User: Which surface of the target, a predicted SPP1 family phage head-tail adaptor from Oxalobacteraceae, does this 77-residue minibinder cover?

Target: MTMNHRFTLLQPNTARDAAGQRERGFELVGERWGDVLFQTGAETMRANTEVVIKRCSIRANYDPAVNESWRARYLGVEYEIKSAVPDSKDRRKMFLVCESVK

Starting binder: HNELDEEIAAVKAQLAPILQRMADLWDKINPEEPPPPPPDAPDAAEKARKLLERLWGQFNKLMDKLSELQDRKAKAQ

The two are predicted to dock like this:
Amino acid sequence: MTMNHRFTLLQPNTARDAAGQRERGFELVGERWGDVLFQTGAETMRANTEVVIKRCSIRANYDPAVNESWRARYLGVEYEIKSAVPDSKDRRKMFLVCESVK
Amino acid sequence: HNELDEEIAAVKAQLAPILQRMADLWDKINPEEPPPPPPDAPDAAEKARKLLERLWGQFNKLMDKLSELQDRKAKAQ
């Protein structure tokens, strides 16, 4: 485990919540280091015109604030976090189960 | 009114061990330290790659199910 890939976390916009109405969109939280695991070859063969990672698992340092309402950005692609799962072998880590936003 | 949440939780519970195994296999195929050990076990690396590919298949099936359930939950609100 090298944790040598940088990715960005985004959280739902909380601004303009004075009337109980949430603003659409996301705001930047910050960059993190992690291991991005993806199925190689599938994105290359399917996208021959453009390489796009549709699904990945990001193993990152545990952050209890991160949840399924947040998004991740990696290599210019924005991902929904479908599940945030603690790493049972190393409680200081977690997995972010990601799928690209269309 | 908790059935959809329970189905989502069940899929996530199935994903958890798959995520762990994929990470373990990924670490074996891509060791963090300099050059991999001598090729005294090349069959092990190939078996790990094949197992990882199978786990990606299982991952994709569970992700399809999870996405479907989460979409249904969003519409039910």

Expert: Its two helices cover a face of strands and neighboring loops, where the target's hydrophobic Leu37, Val85, Phe95 and Val97 lie among charged Arg55, Arg59 and Lys82. Every structure and binding outcome here is computed, not measured. Each design is compared with the reference, the best so far, initially the starting binder.

User: Would you expect p.Leu19Gly+p.Ala23Leu+p.Asp24Ser to loosen the binder's hold?

Expert: Yes, the predicted hold loosens greatly. Binder Leu19 rests against target Val85, Phe95 and Val97, whereas glycine only grazes the surface and tends to destabilize helices. Binder Ser24 loses the salt bridge to target Lys89. Leu23 reaches more of the target than alanine, apparently without compensating.

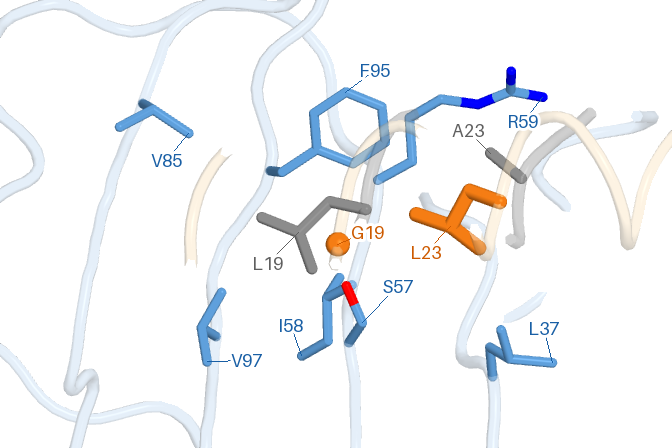
Binder p.Ala23Leu and p.Leu19Gly near target Leu37, Phe95 and Val97, with old side chains gray, new ones orange and target residues blue. These views use one predicted model apiece and draw its polar contacts as dashes; a bond that most other predictions lack is treated as absent in the text.

User: What would you expect from p.Asp27Glu+p.Asn60Lys?

Expert: Weaker binding, likely. Binder Glu27 keeps the salt bridge to target Arg59, but Lys60 loses asparagine's side-chain hydrogen bonds to target Gln39 and Arg55. A positive charge probably suits that arginine's neighborhood poorly.

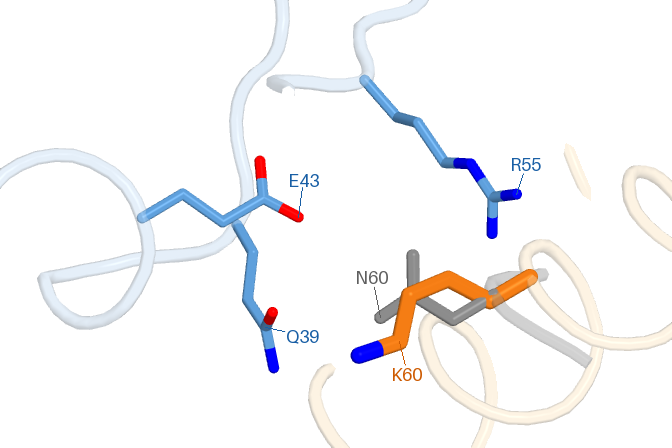
Binder p.Asn60Lys beside target Gln39, Glu43 and Arg55.

User: With p.Lys12Pro+p.Asp64Glu+p.Leu66Ala, does the binder become less sticky?

Expert: Yes, far less sticky in the model. The binder loses two salt bridges, from Lys12 to target Glu68 and from Asp64 to target Arg55, plus Leu66's packing against target Lys82. Proline may also distort the first helix.

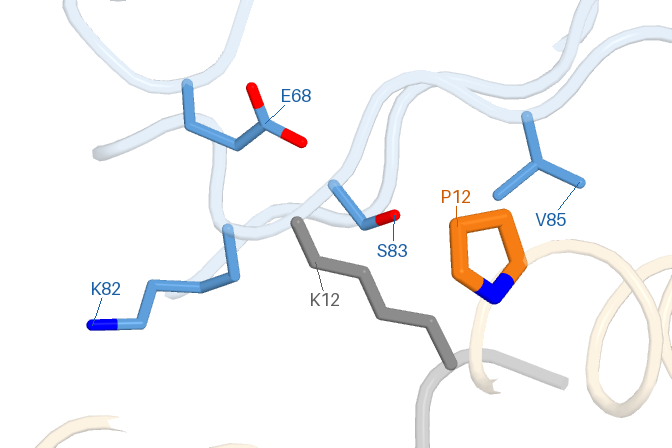
Binder p.Lys12Pro with target Glu68, Ser83 and Val85.

User: Would p.Phe59Glu+p.Leu66Tyr loosen the hold?

Expert: Yes, greatly, and no reliable bound arrangement is predicted. In the reference, binder Phe59 lies against target Arg55 and Val97. Putting a charge into that packed spot is a plausible cause, though Tyr66 may contribute.

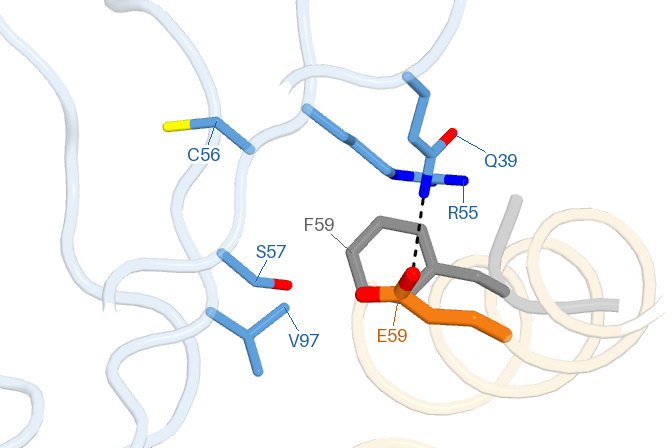
Binder p.Phe59Glu near target Arg55 and Val97.

User: What would you expect from p.Asp24Asn+p.Met63Ile?

Expert: Expect roughly unchanged binding, so the reference stays. Binder Asn24 gives up the salt bridge to target Lys89, suggesting that this pairing is dispensable. Binder Ile63 no longer reaches target Lys82 but preserves the packing against Arg55 and Val97.

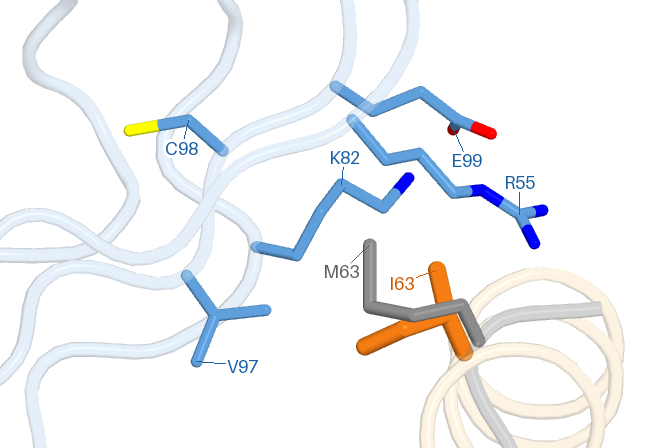
Binder p.Met63Ile among target Arg55, Lys82 and Val97.

User: Does p.Glu32Trp+p.Asp64Tyr+p.Ser67Trp make the binder less sticky?

Expert: Yes, much less by prediction, with no dependable placement on the target. Bulky rings replace binder Glu32, beside target Met1 and Thr2, and the binder's polar partners for target Arg55 and Glu99. Crowding or lost polar bonds could be responsible.

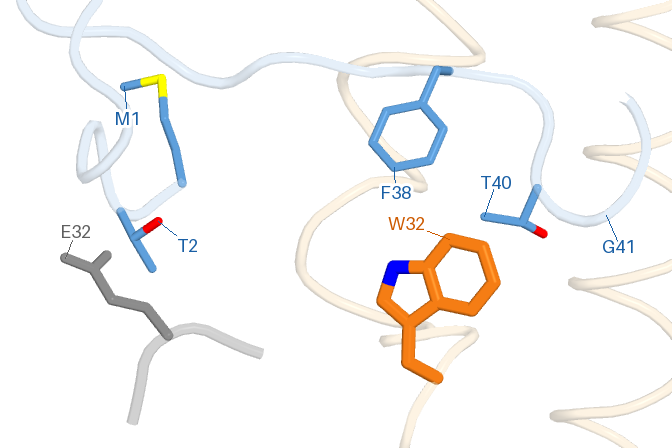
Binder p.Glu32Trp laid onto the reference pose near target Met1 and Thr2.

User: Would you expect p.Lys12Tyr+p.Met63Phe to loosen the hold?

Expert: Yes, the modelled hold loosens. Binder Tyr12 still touches target Ser83 but cannot form a salt bridge with Glu68. Binder Phe63 extends to target Cys98 and Glu99, while hydrogen bonds from binder Ser67 to Glu99 and binder Gln70 to target Lys82 disappear. The ring may crowd its neighbors.

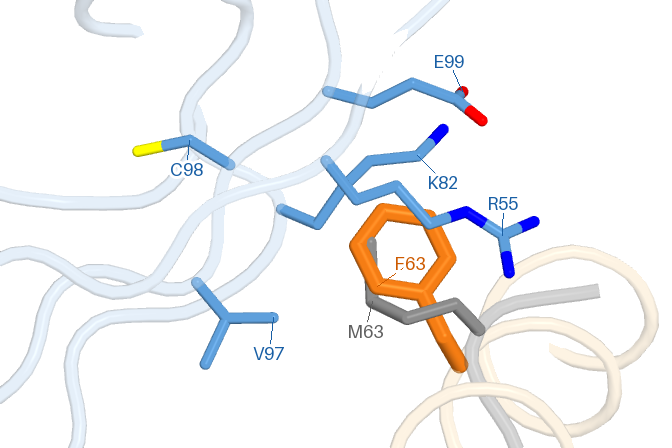
Binder p.Met63Phe with target Lys82, Val97, Cys98 and Glu99.

User: What should happen with p.Asp24Glu+p.Met63Lys?

Expert: Expect much weaker binding, with no trustworthy bound model. Glutamate preserves the charge at binder position 24, so suspicion falls on Lys63, which brings a positive charge to where methionine packs against target Arg55, Lys82 and Val97.

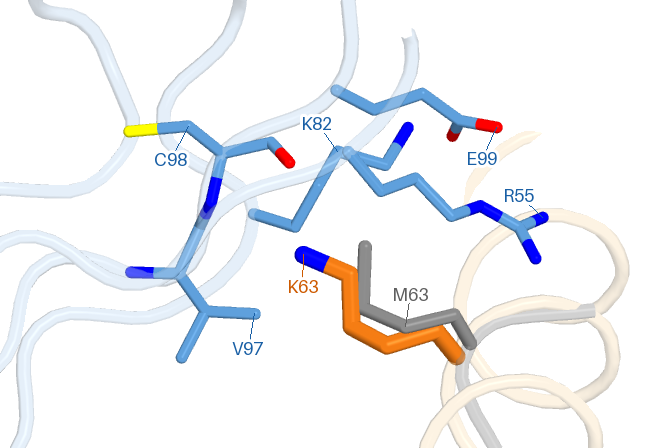
Binder p.Met63Lys laid onto the reference pose near target Arg55 and Lys82.

User: Is the binder less sticky with p.Trp56Asn+p.Met63Asp+p.Leu66Gln?

Expert: Yes, far less in the prediction, which finds no convincing docked position. Three hydrophobic binder side chains turn polar, including Trp56, which covers target Leu37, Phe38 and Gln39. Lost packing probably matters, but no single edit can be blamed.

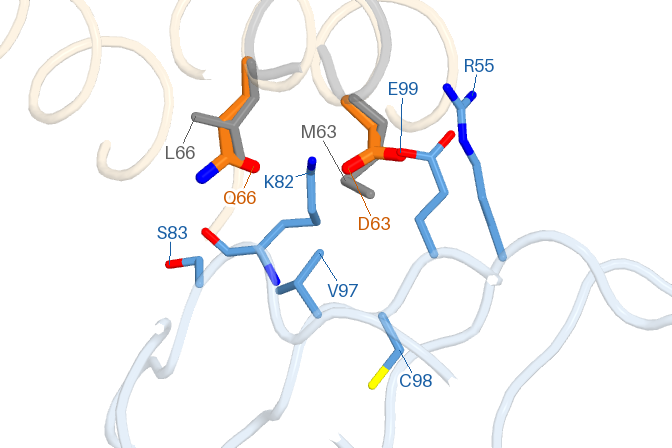
Binder p.Met63Asp and p.Leu66Gln laid onto the reference pose near target Arg55, Lys82 and Val97.

User: Would p.Ala23Tyr+p.Met63Val loosen the hold?

Expert: No, the predicted hold tightens, and this design becomes the reference. Binder Ala23 touches only target Phe95. Tyrosine adds Met1, Asp35, Leu37, Ser57 and Arg59, hydrogen bonding to the Ser57 side chain and the backbones of Asp35, Ser57 and Arg59. A ring tipped with a hydroxyl seems suited to this mixed polar and greasy site. Binder Val63 keeps target Arg55 and Val97, much as isoleucine does. Tyr23 is the likelier contributor, though the edits come together.

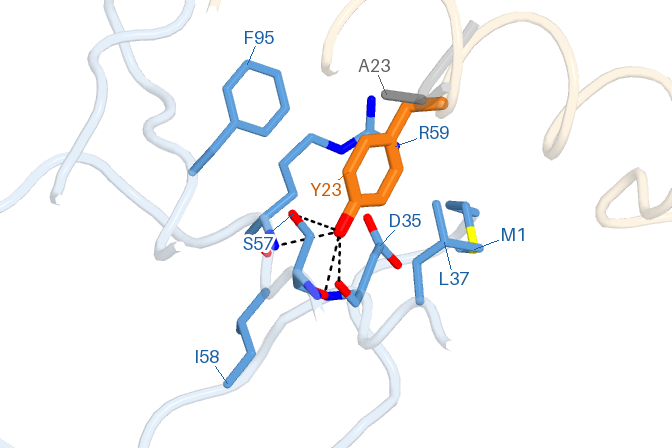
Binder p.Ala23Tyr among target Asp35, Leu37, Ser57, Arg59 and Phe95.

User: What would you expect from p.Pro34Ala+p.Ser67Glu?

Expert: Expect about the same binding, and neither edit is kept. Binder loop position 34 has no lasting target contact either way. Binder Glu67 trades a hydrogen bond to target Lys82 for a salt bridge with Arg55, but approaches negatively charged Glu99. These effects may cancel.

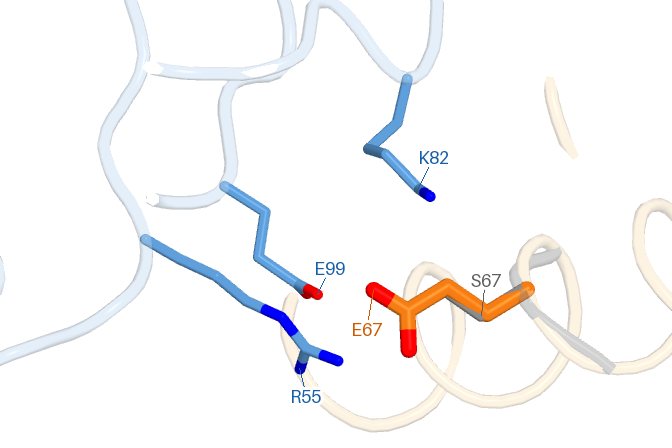
Binder p.Ser67Glu with target Arg55, Lys82 and Glu99.

User: Does p.Ala16Leu+p.Leu19Phe+p.Leu66Tyr make it less sticky?

Expert: Yes, the model makes it less sticky. Binder Leu16 settles against target Val85 and Phe95, and binder Phe19 adds target Ser57 and Val97. Binder Tyr66 shifts from target Lys82 to Ser83, and binder Ser67 loses its bond to Lys82. Added bulk may disturb the fit despite the new packing.

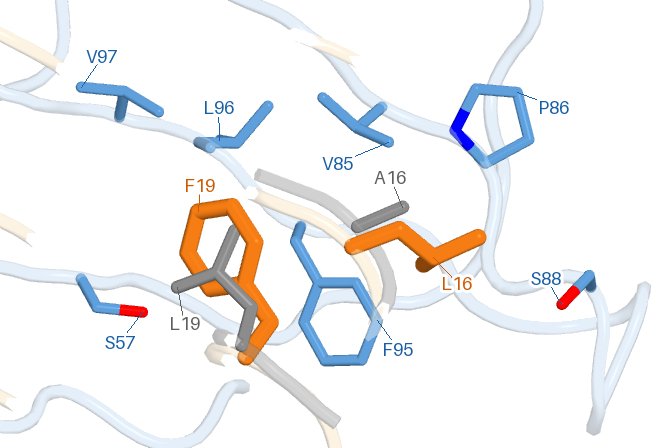
Binder p.Leu19Phe and p.Ala16Leu near target Val85, Phe95 and Val97.

User: Would you expect p.Leu19Ile+p.Asp64Glu+p.Leu66Ile to loosen the hold?

Expert: Yes, it is predicted to loosen. Binder Ile19 retains target Phe95, but Glu64 loses the salt bridge to target Arg55, and Ile66 only brushes target Lys82 and Ser83. Even with chemistry conserved, length and branching appear to matter.

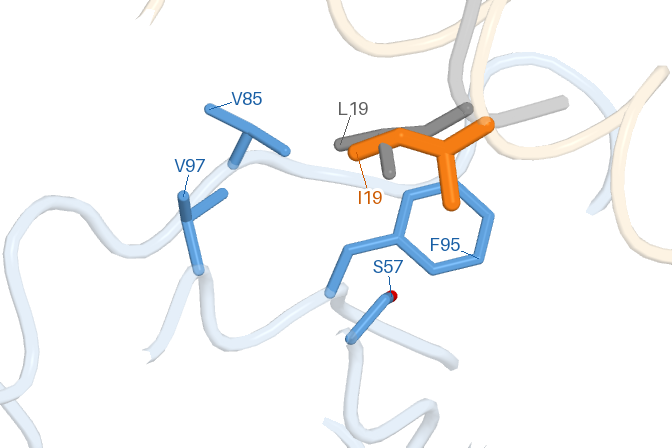
Binder p.Leu19Ile beside target Val85, Phe95 and Val97.

User: What should p.Gln20Asn+p.Glu32Val do?

Expert: Expect little change in binding, leaving the reference in place. Like glutamine, binder Asn20 hydrogen bonds to target Asp87 and Ser88 and lies against Lys89 and Phe95, so either amide seems to serve. Binder Val32 touches target Met1 instead of Thr2.

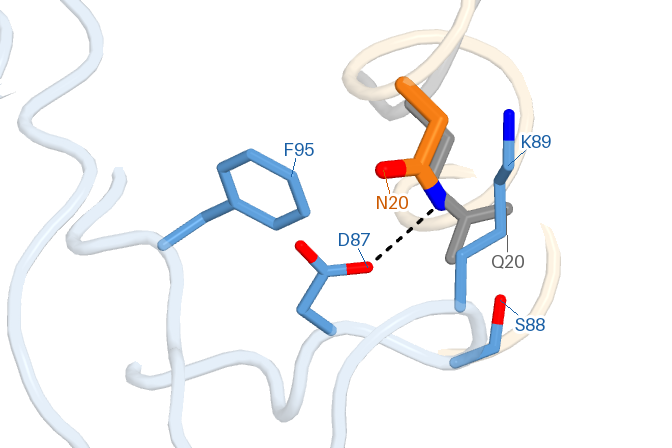
Binder p.Gln20Asn with target Asp87, Ser88, Lys89 and Phe95.

User: With p.Lys12Glu+p.Ala16Val+p.Glu32Val, does the binder become less sticky?

Expert: No, it is predicted to become stickier, and all three edits enter the reference. Binder Glu12 gives up the salt bridge to target Glu68 but hydrogen bonds to Ser83 and packs against Val85. Binder Val16 also meets Val85, which alanine only skims. Binder Val32 keeps the contact with target Thr2. Better coverage around Val85 is a plausible explanation, although no edit is isolated.

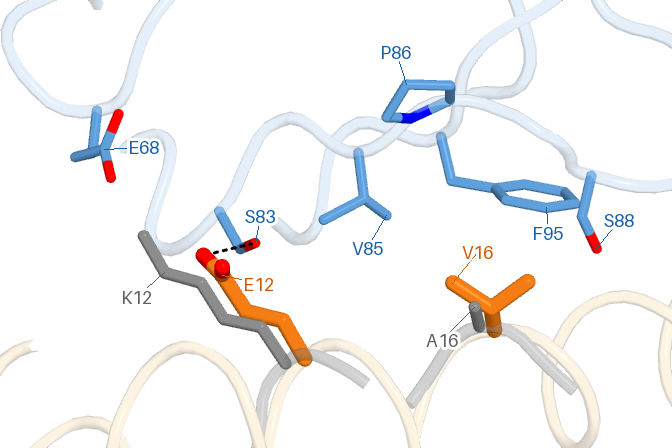
Binder p.Lys12Glu and p.Ala16Val near target Glu68, Ser83 and Val85.

User: Would p.Leu19Ile+p.Tyr23Ala+p.Leu66Met loosen the hold?

Expert: Yes, the computed hold loosens. Binder Ala23 touches only target Met1, losing tyrosine's hydrogen bonds and broad packing. Binder Ile19 and Met66 still meet target Phe95 and Lys82 respectively, which points toward the missing tyrosine as the main cost.

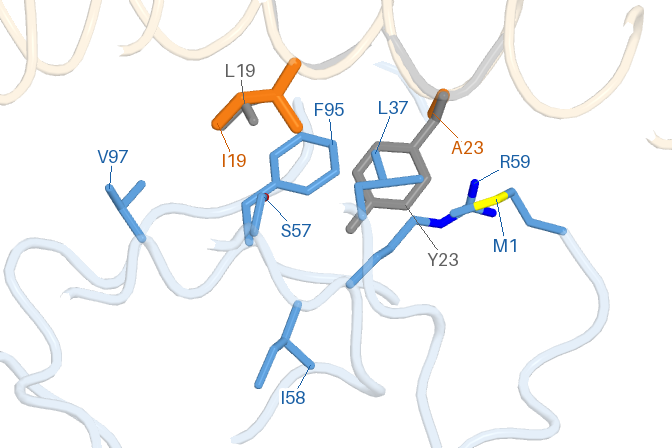
Binder p.Tyr23Ala and p.Leu19Ile near target Met1, Ser57, Arg59 and Phe95.

User: What would you expect from p.Leu15Phe+p.Gln20Glu+p.Asn60Val?

Expert: Weaker binding, likely. Binder Phe15 gains packing against target Val97, but Glu20 places a negative charge near target Asp87, and Val60 loses the hydrogen bonds to target Gln39 and Arg55. Those polar penalties may outweigh the gain.

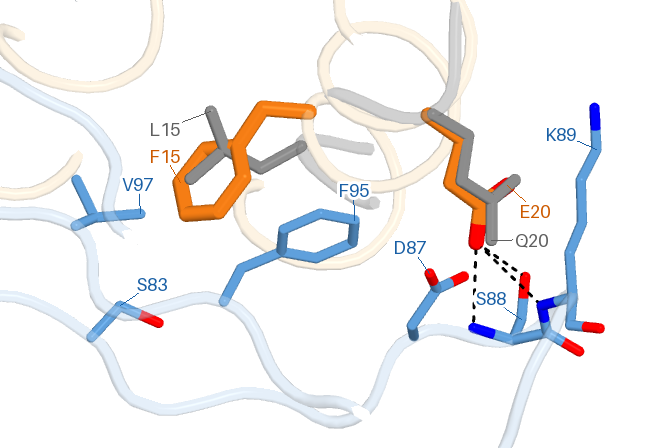
Binder p.Gln20Glu and p.Leu15Phe with target Asp87, Ser88 and Val97.

User: Is the binder less sticky with p.Glu12Thr+p.Val16Ser+p.Trp56Gln?

Expert: Yes, less sticky in the model. Binder Thr12 loses the bond to target Ser83, and Ser16 hardly reaches target Val85. Binder Gln56 hydrogen bonds to target Thr40 and the Phe38 backbone, which probably cannot replace tryptophan's broad contact with Leu37, Phe38 and Gln39.

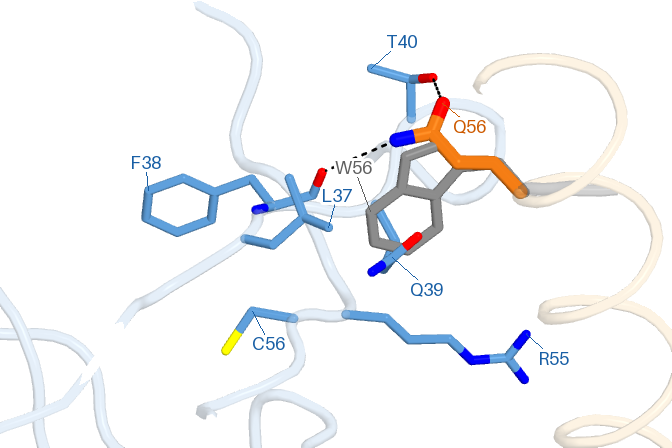
Binder p.Trp56Gln beside target Leu37, Phe38, Gln39 and Thr40.

User: Would you expect p.Asp64Gly+p.Leu66Tyr to loosen the hold?

Expert: Yes, the predicted hold loosens. Binder Gly64 removes the salt bridge to target Arg55 and may destabilize the second helix. Binder Tyr66 packs against target Lys82 and Ser83 and bonds to the Lys82 backbone, but binder Gln70 loses its own bond to that backbone.

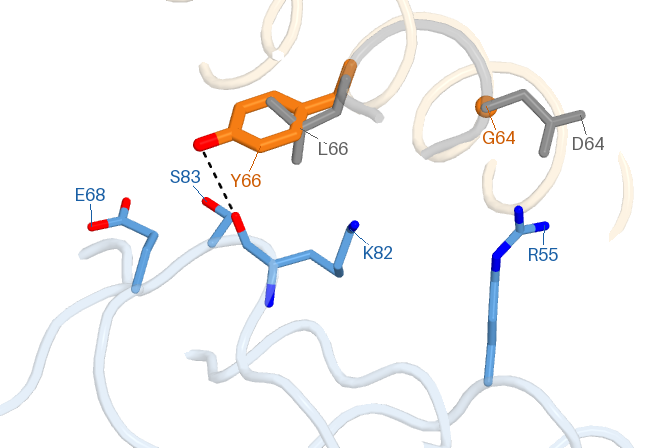
Binder p.Leu66Tyr and p.Asp64Gly near target Arg55, Lys82 and Ser83.

User: Which design is best overall?

Expert: The one carrying p.Lys12Glu+p.Ala16Val+p.Ala23Tyr+p.Glu32Val+p.Met63Val. It is predicted to bind far better than the start, with a confidently modelled interface.

Its sequence: HNELDEEIAAVEAQLVPILQRMYDLWDKINPVEPPPPPPDAPDAAEKARKLLERLWGQFNKLVDKLSELQDRKAKAQ

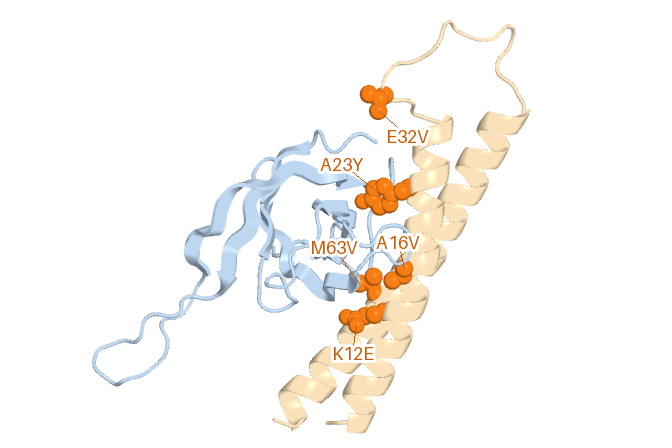
The whole complex, target pale blue and binder pale orange, with side chains that differ from the start as orange spheres.

User: What does this target want from a binder?

Expert: On the binder's first helix, the predictions favor Tyr23, combining ring packing with hydrogen bonds around target Asp35, Ser57 and Arg59. They also favor Glu12 and compact Val16 by target Ser83 and Val85, Leu19 against target Phe95, and a neutral amide at position 20 facing target Asp87 and Ser88.

On the second helix, they favor aromatic Trp56 over target Leu37 and Phe38, aromatic Phe59 against target Val97, and a modest hydrophobic side chain at position 63. Short polar Asn60 and Asp64 engage target Arg55, while Leu66, Ser67 and Gln70 meet target Lys82.

Since edits always come in groups, individual preferences remain inferences. The predictions argue against glycine or proline within the helices, charges at binder positions 59 and 63, and bulk that gains contacts at the expense of neighboring hydrogen bonds.